Scientist: How does an antibody grip a site made mostly of exposed strands, where greasy side chains lie among polar ones beside a loop that carries negative charge? The target is a DUF4440 domain-containing protein from Chloroflexota.

Target: MDWVRFMNAGDVERLGSLFMPAAVWIPKDEPALEGWGAISGWFQRVFGSYQYQLSVSDPVVRFAGDWAVESARVLTIVAPLDGTESSTHNGAYTIIWRRRDDELWAIDRYIDDSG

Starting Fv: VH: QVQLQQSGPGLVKPSGTLSLTCAVSGASIDNDYLWSWVRQSPGRGLEWIGGIYYDFPAFYSPSLKSRVTMSVDQPKNQFSLHLTSVTAADTAVYYCARGGISSSYWGQGTLVTVSS VL: DIQLTQSPSSLSVSVGDRVTITCRASQAINLFFAWYQQKPGKAPKLLLYAASKLASGVPSRFSGSGSGTDFTLTISSLQPEDFATYYCQHTGFINFFGGGTKVEIK

Colleague: It has to cover the nonpolar patches while giving buried polar groups partners. Every structure and binding effect here is a computed prediction, not a measurement. Numbering is sequential along each chain; antibody residues carry VH or VL, and the rest are the target's.

Scientist: What about VH P57G with VL N30S and L31I? VH Pro57 rests on Ser57 and VL Asn30 on Gln51, while VL Leu31 touches Ala79 and Leu81 and hydrogen-bonds to Gln51 through its backbone.

Colleague: The mutant scores below the start, with no reliable placement on the target. Glycine may loosen CDR-H2, but the edits can't be separated.

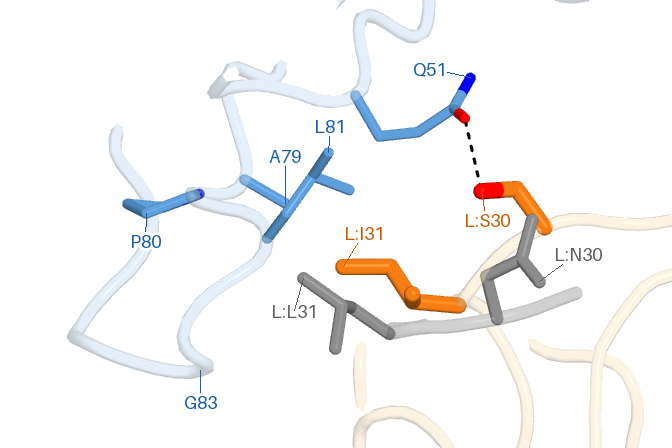
VL L31I and N30S near Gln51, Ala79 and Leu81, with old side chains gray, new ones orange and target residues blue. Throughout, dashed lines are the polar contacts of just the one model drawn; only those that persist from model to model count as bonds in the text.

Scientist: And VL N30I with L31R, at those same Gln51, Ala79 and Leu81 contacts?

Colleague: Predicted binding is weaker, and the pose is uncertain. Arginine may be a poor cover for the nonpolar Ala79 and Leu81.

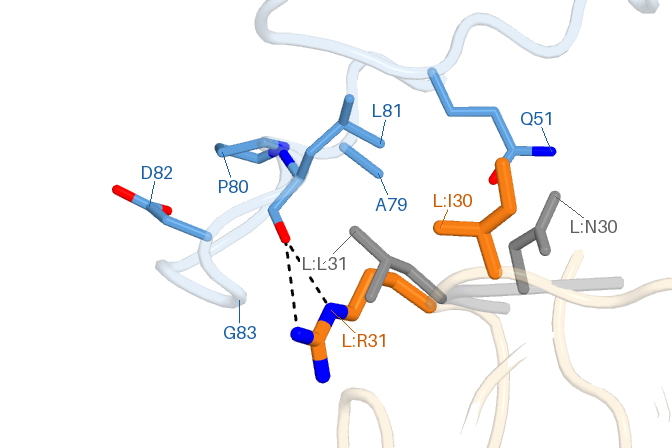
VL L31R and N30I near Gln51, Ala79 and Leu81.

Scientist: How about VH F59P and I101V? VH Phe59 lies against Ser55 and Leu75; VH Ile101 grazes Ile77 and Ser86.

Colleague: That is expected to hurt. No dependable complex emerges, perhaps because proline removes a ring from Leu75 and constrains the backbone.

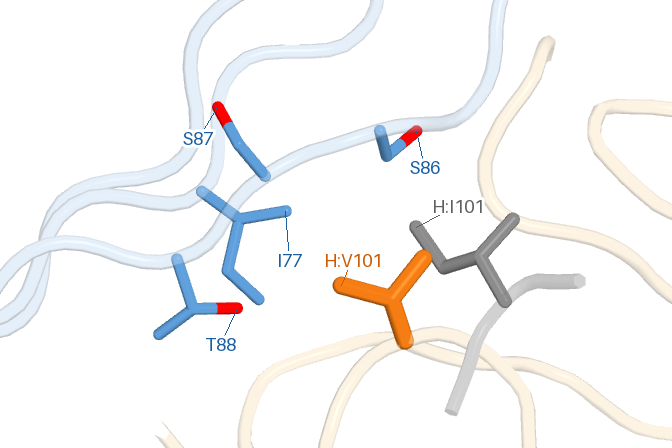
VH I101V near Ile77, Ser86 and Thr88.

Scientist: Take VH D32E with VL N30R. VH Asp32 just reaches Thr88, and VL Asn30 meets Gln51.

Colleague: Predicted affinity increases, making this the best design so far. VL Arg30 spans Gln51 and Leu81, while VH Glu32 comes near the like-charged Glu85. Arginine's longer reach may outweigh that repulsion, though neither edit is isolated.

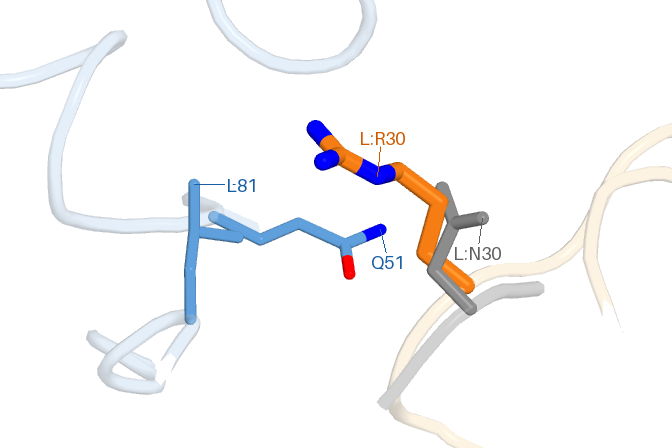
VL N30R beside Gln51 and Leu81.

Scientist: On that background, VH F56T with VL R30L and F93Y? VH Phe56 covers Ser55, Ser57 and Arg73 through Leu75. VL Arg30 touches Gln51 and Leu81, and VL Phe93 covers Gln53 through Ser55, Leu75 and Ile77.

Colleague: It scores far below the best design so far, without a credible pose. Both rings flanking Leu75 change, so lost packing or a buried hydroxyl could be responsible.

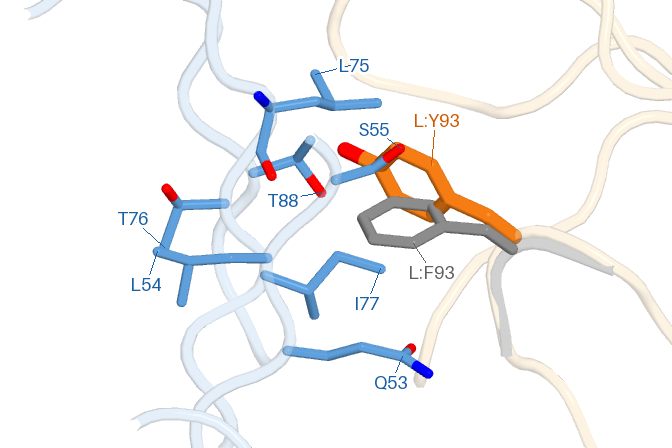
VL F93Y, overlaid on the earlier design's pose, near Gln53, Leu75 and Ile77.

Scientist: What of VH Y53F, F56G and I101M with VL A50S? Besides VH Phe56's patch, VH Tyr53 contacts Leu75 and Thr88, VH Ile101 skims Ile77, Ala79 and Ser86, and VL Ala50 skims Gly83.

Colleague: Predicted affinity decreases sharply, and the binding mode is unresolved. I suspect the hole glycine leaves over the strands.

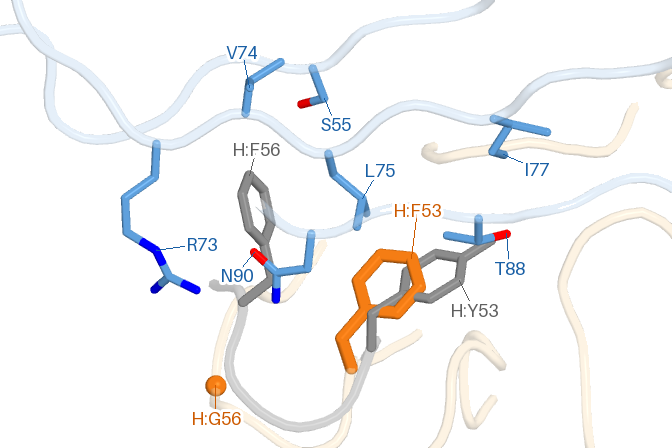
VH F56G and Y53F, overlaid on the earlier design's pose, near Arg73, Leu75 and Thr88.

Scientist: Consider VH N31H and E32Q with VL L31N and G92T. VH Asn31 brushes Thr88 and Asn90, VH Glu32 neighbors Glu85, VL Leu31 holds Gln51, Ala79 and Leu81, and VL Gly92 brushes Gln53.

Colleague: This is expected to be a weaker binder. VH His31 settles against Asn90, VL Thr92 against Gln53, and VH Gln32 grazes Thr88 without the repulsion. But VL Asn31 only skims Gln51 and Leu81, and losing the hydrogen bond and nonpolar cover there may dominate.

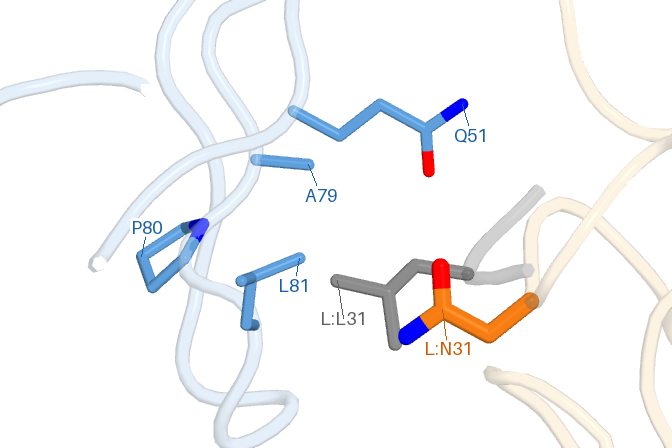
VL L31N near Gln51, Ala79 and Leu81.

Scientist: And VH N31Q with VL L31E and Y49R? The first two have the contacts just described; VL Tyr49, in the framework, lightly touches Gly83.

Colleague: The combination is expected to hurt. VL Glu31 hydrogen-bonds to Gln51, VL Arg49 meets Glu85, and the VL Thr91 backbone bonds to Gln53. However, VH Gln31 makes no lasting contact, VH Phe56 leaves Ser55, and VL position 31 releases Ala79 and Leu81. The polar gains apparently don't repay the lost packing.

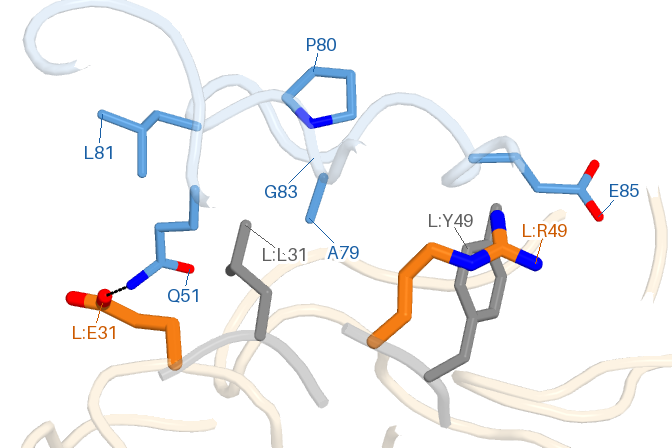
VL L31E and Y49R near Gln51, Leu81 and Glu85.

Scientist: Suppose VH P57R and I101V join VL R30L and F32I. VL Phe32 covers Gln51, Gln53, Ile77 and Ala79; the other three touch Ser57, the Ser86 area, and Gln51 with Leu81.

Colleague: Predicted binding is much weaker, with no trustworthy pose. Isoleucine probably cannot replace a broad ring across neighboring strands, though the other edits may contribute.

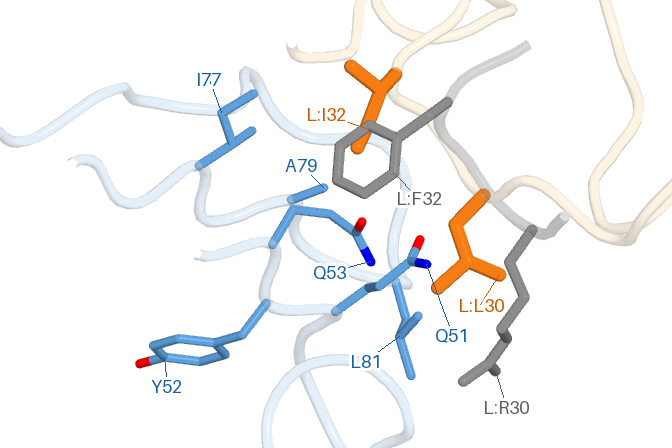
VL F32I and R30L near Gln51, Gln53, Ile77 and Leu81.

Scientist: What about VH N31S and I101V with VL L31I? The old residues graze Thr88 and Asn90, graze Ile77, Ala79 and Ser86, and hold Gln51, Ala79 and Leu81, respectively.

Colleague: This mutant scores above the best design so far and replaces it. VL Ile31 keeps the backbone bond and nestles against Gln51 and Leu81. VH Val101 presses on Ser86, VH Ser31 stays peripheral, and the VH Tyr54 backbone bonds to Asn90. The branched side chains may fit more snugly, yet both appeared in lower-scoring mutants, so context seems to matter.

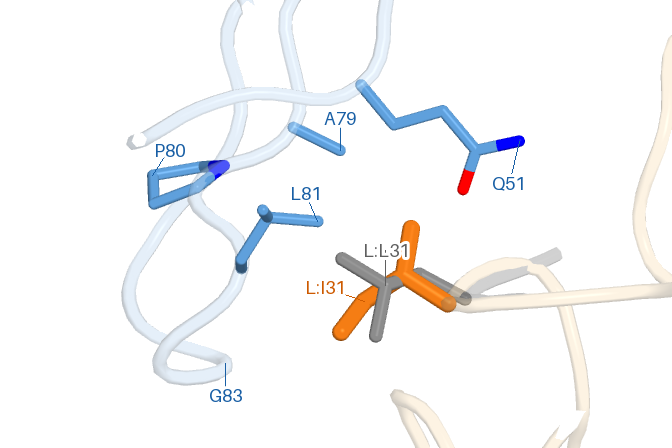
VL L31I near Gln51, Ala79 and Leu81.

Scientist: How about VH A58P and S102T with VL I29V? None of those positions currently has a persistent target contact.

Colleague: Predicted affinity is about unchanged, so the edits aren't kept. VH Thr102 grazes Glu85, VL Val29 grazes Gln51, and VH Pro58 stays clear, while VH Asp55 loses a backbone bond to Asn90. These small changes may cancel.

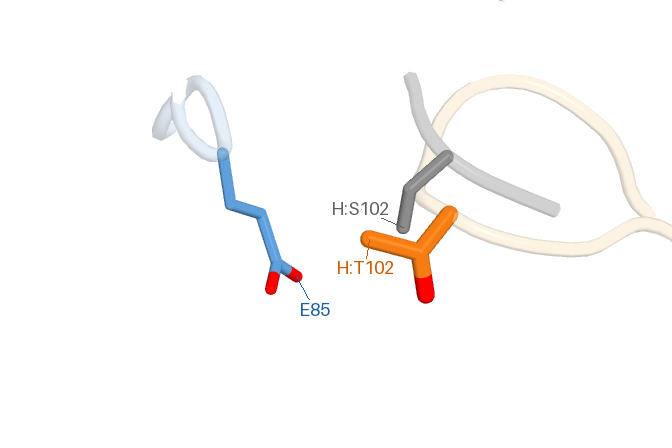
VH S102T beside Glu85.

Scientist: And VH F56H with VL R30Y, replacing the ring over Ser55, Ser57 and Arg73 through Leu75, and the arginine on Gln51 and Leu81?

Colleague: It is expected to bind more weakly. VH His56 retains only Leu75 and VL Tyr30 only Gln51, and the backbone bonds from VH Tyr54 and Asp55 to Asn90 disappear. VH Asp55 gains a salt bridge to Arg73 and VL Phe32 reaches Tyr52, but that seemingly cannot offset the reduced coverage.

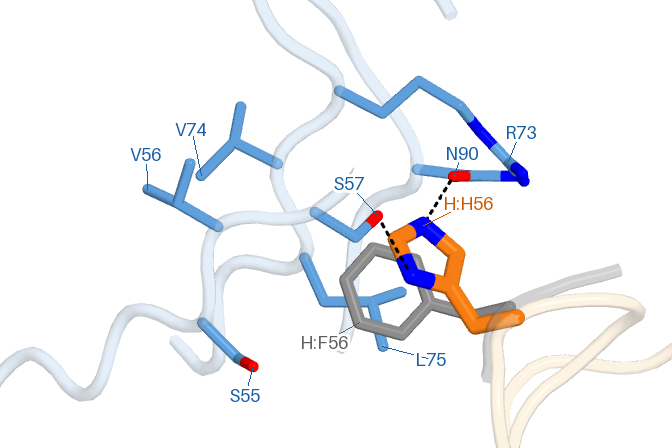
VH F56H near Ser55, Arg73 and Leu75.

Scientist: What if VH F56Q, on that same patch, comes with VL I31D, where isoleucine holds Gln51 and Leu81?

Colleague: Predicted affinity decreases steeply, and no convincing complex forms. Both edits put polar groups against leucines, which probably means shedding water for little return.

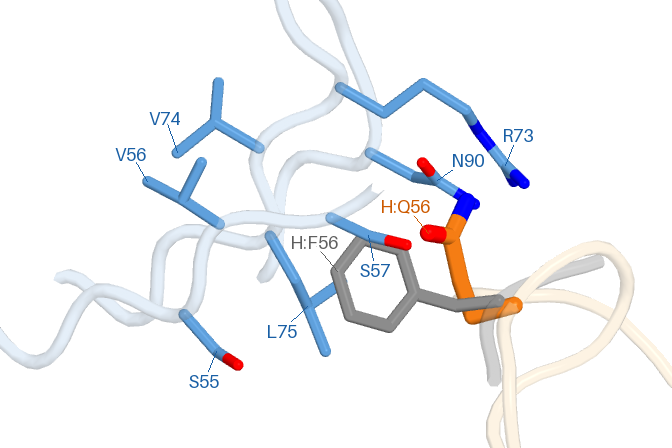
VH F56Q, overlaid on the earlier design's pose, near Ser55, Arg73 and Leu75.

Scientist: What about VL F32Y and F93Y? Both phenylalanines touch Gln53 and Ile77; VL Phe32 also meets Gln51 and Ala79, and VL Phe93 meets Leu54, Ser55 and Leu75.

Colleague: The pair scores far below the best design so far, and its placement is unreliable. Only hydroxyls are added, suggesting that at least one site lacks room or a hydrogen-bond partner.

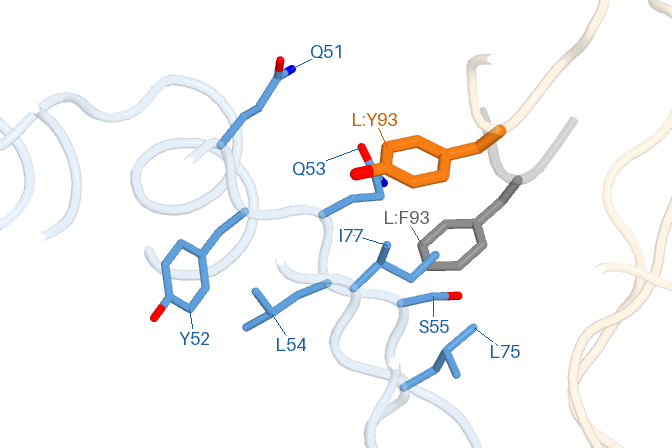
VL F93Y near Gln53, Leu75 and Ile77.

Scientist: Take VH S28T, L34Q and S102T, all at positions without regular target contact.

Colleague: They are expected to help, and they carry forward. VH Thr102 lies against Glu85, VH Ser31 hydrogen-bonds to Asn90, and VH Asp55 forms the Arg73 salt bridge, although the backbone bonds from VH Tyr54 and Asp55 to Asn90 go. VH Thr28 and Gln34 stay off the target. Since S102T also appeared in a neutral mutant, they may contribute by reshaping CDR-H1.

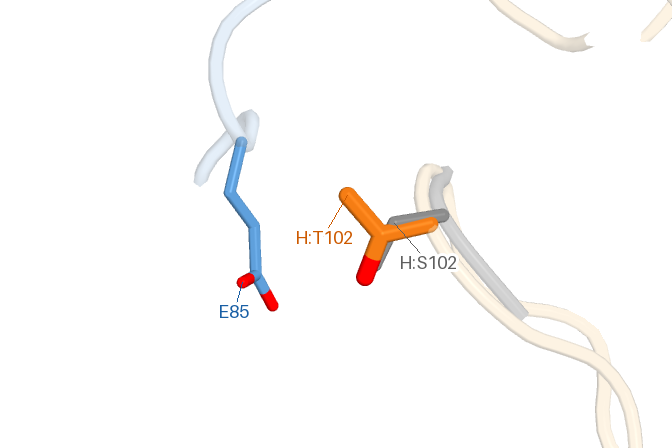
VH S102T beside Glu85.

Scientist: And VH G99L and G100S with VL A55Q and I94T? These don't consistently touch the target either.

Colleague: Predicted binding is stronger, and the edits are kept. Of the four, only VH Ser100 reaches the target, brushing Ser86. Elsewhere VL Phe32 gains Tyr52, VL Phe93 gains Thr76, and the VL Thr91 backbone bonds to Gln53. Replacing glycines may steady CDR-H3, but direct contacts don't explain the gain.

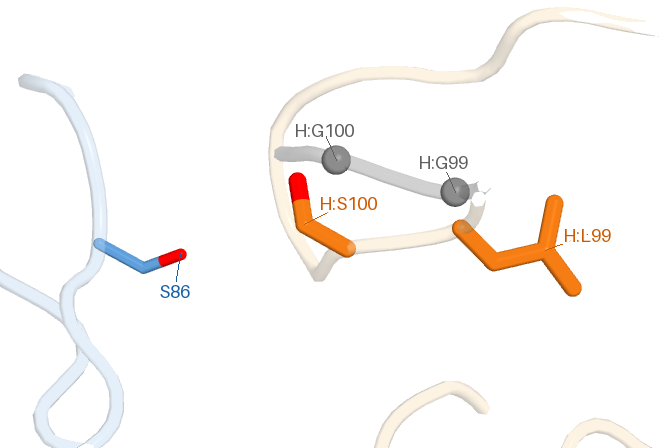
VH G100S and G99L near Ser86.

Scientist: Which design comes out best overall?

Colleague: That last mutant, with a confidently modelled interface and predicted binding far stronger than the start's. It carries VH S28T, N31S, D32E, L34Q, G99L, G100S, I101V and S102T, plus VL N30R, L31I, A55Q and I94T.

Final Fv: VH: QVQLQQSGPGLVKPSGTLSLTCAVSGATIDSEYQWSWVRQSPGRGLEWIGGIYYDFPAFYSPSLKSRVTMSVDQPKNQFSLHLTSVTAADTAVYYCARLSVTSSYWGQGTLVTVSS VL: DIQLTQSPSSLSVSVGDRVTITCRASQAIRIFFAWYQQKPGKAPKLLLYAASKLQSGVPSRFSGSGSGTDFTLTISSLQPEDFATYYCQHTGFTNFFGGGTKVEIK

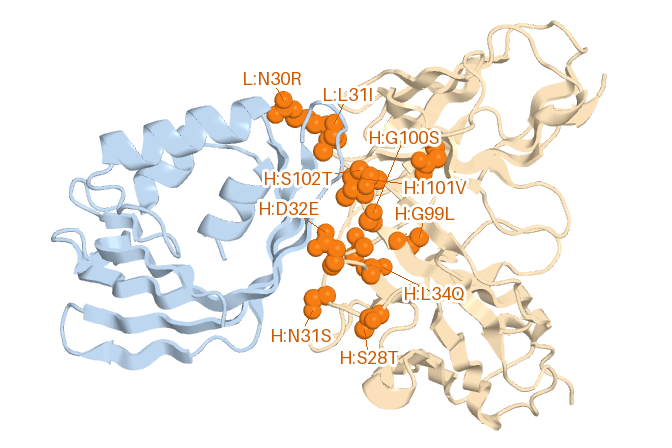
The final complex, with the target pale blue, the binder pale orange and side chains that differ from the start as orange spheres.

Scientist: So what does this target want?

Colleague: The predictions favor phenylalanines at VH 56, VL 32 and VL 93, spread over the strands around Leu75 and Ile77 and supported by VH Tyr53, Pro57 and Phe59. Beside Gln51 and Leu81, they favor arginine at VL 30 and an aliphatic residue at VL 31 that keeps its backbone bond. Polar partners line the rim: VH Asp55 for Arg73, VH Ser31 for Asn90, and VH Glu32, which now hydrogen-bonds with Thr88. Compact VH Val101 and Thr102 suit Ser86 and Glu85.

They disfavor shrinking the central rings or making them more polar, placing polar or charged side chains at VL 31, and replacing VH Pro57 or Phe59. Every mutant combines edits, so these preferences are inferred from patterns, and firmest where they recur.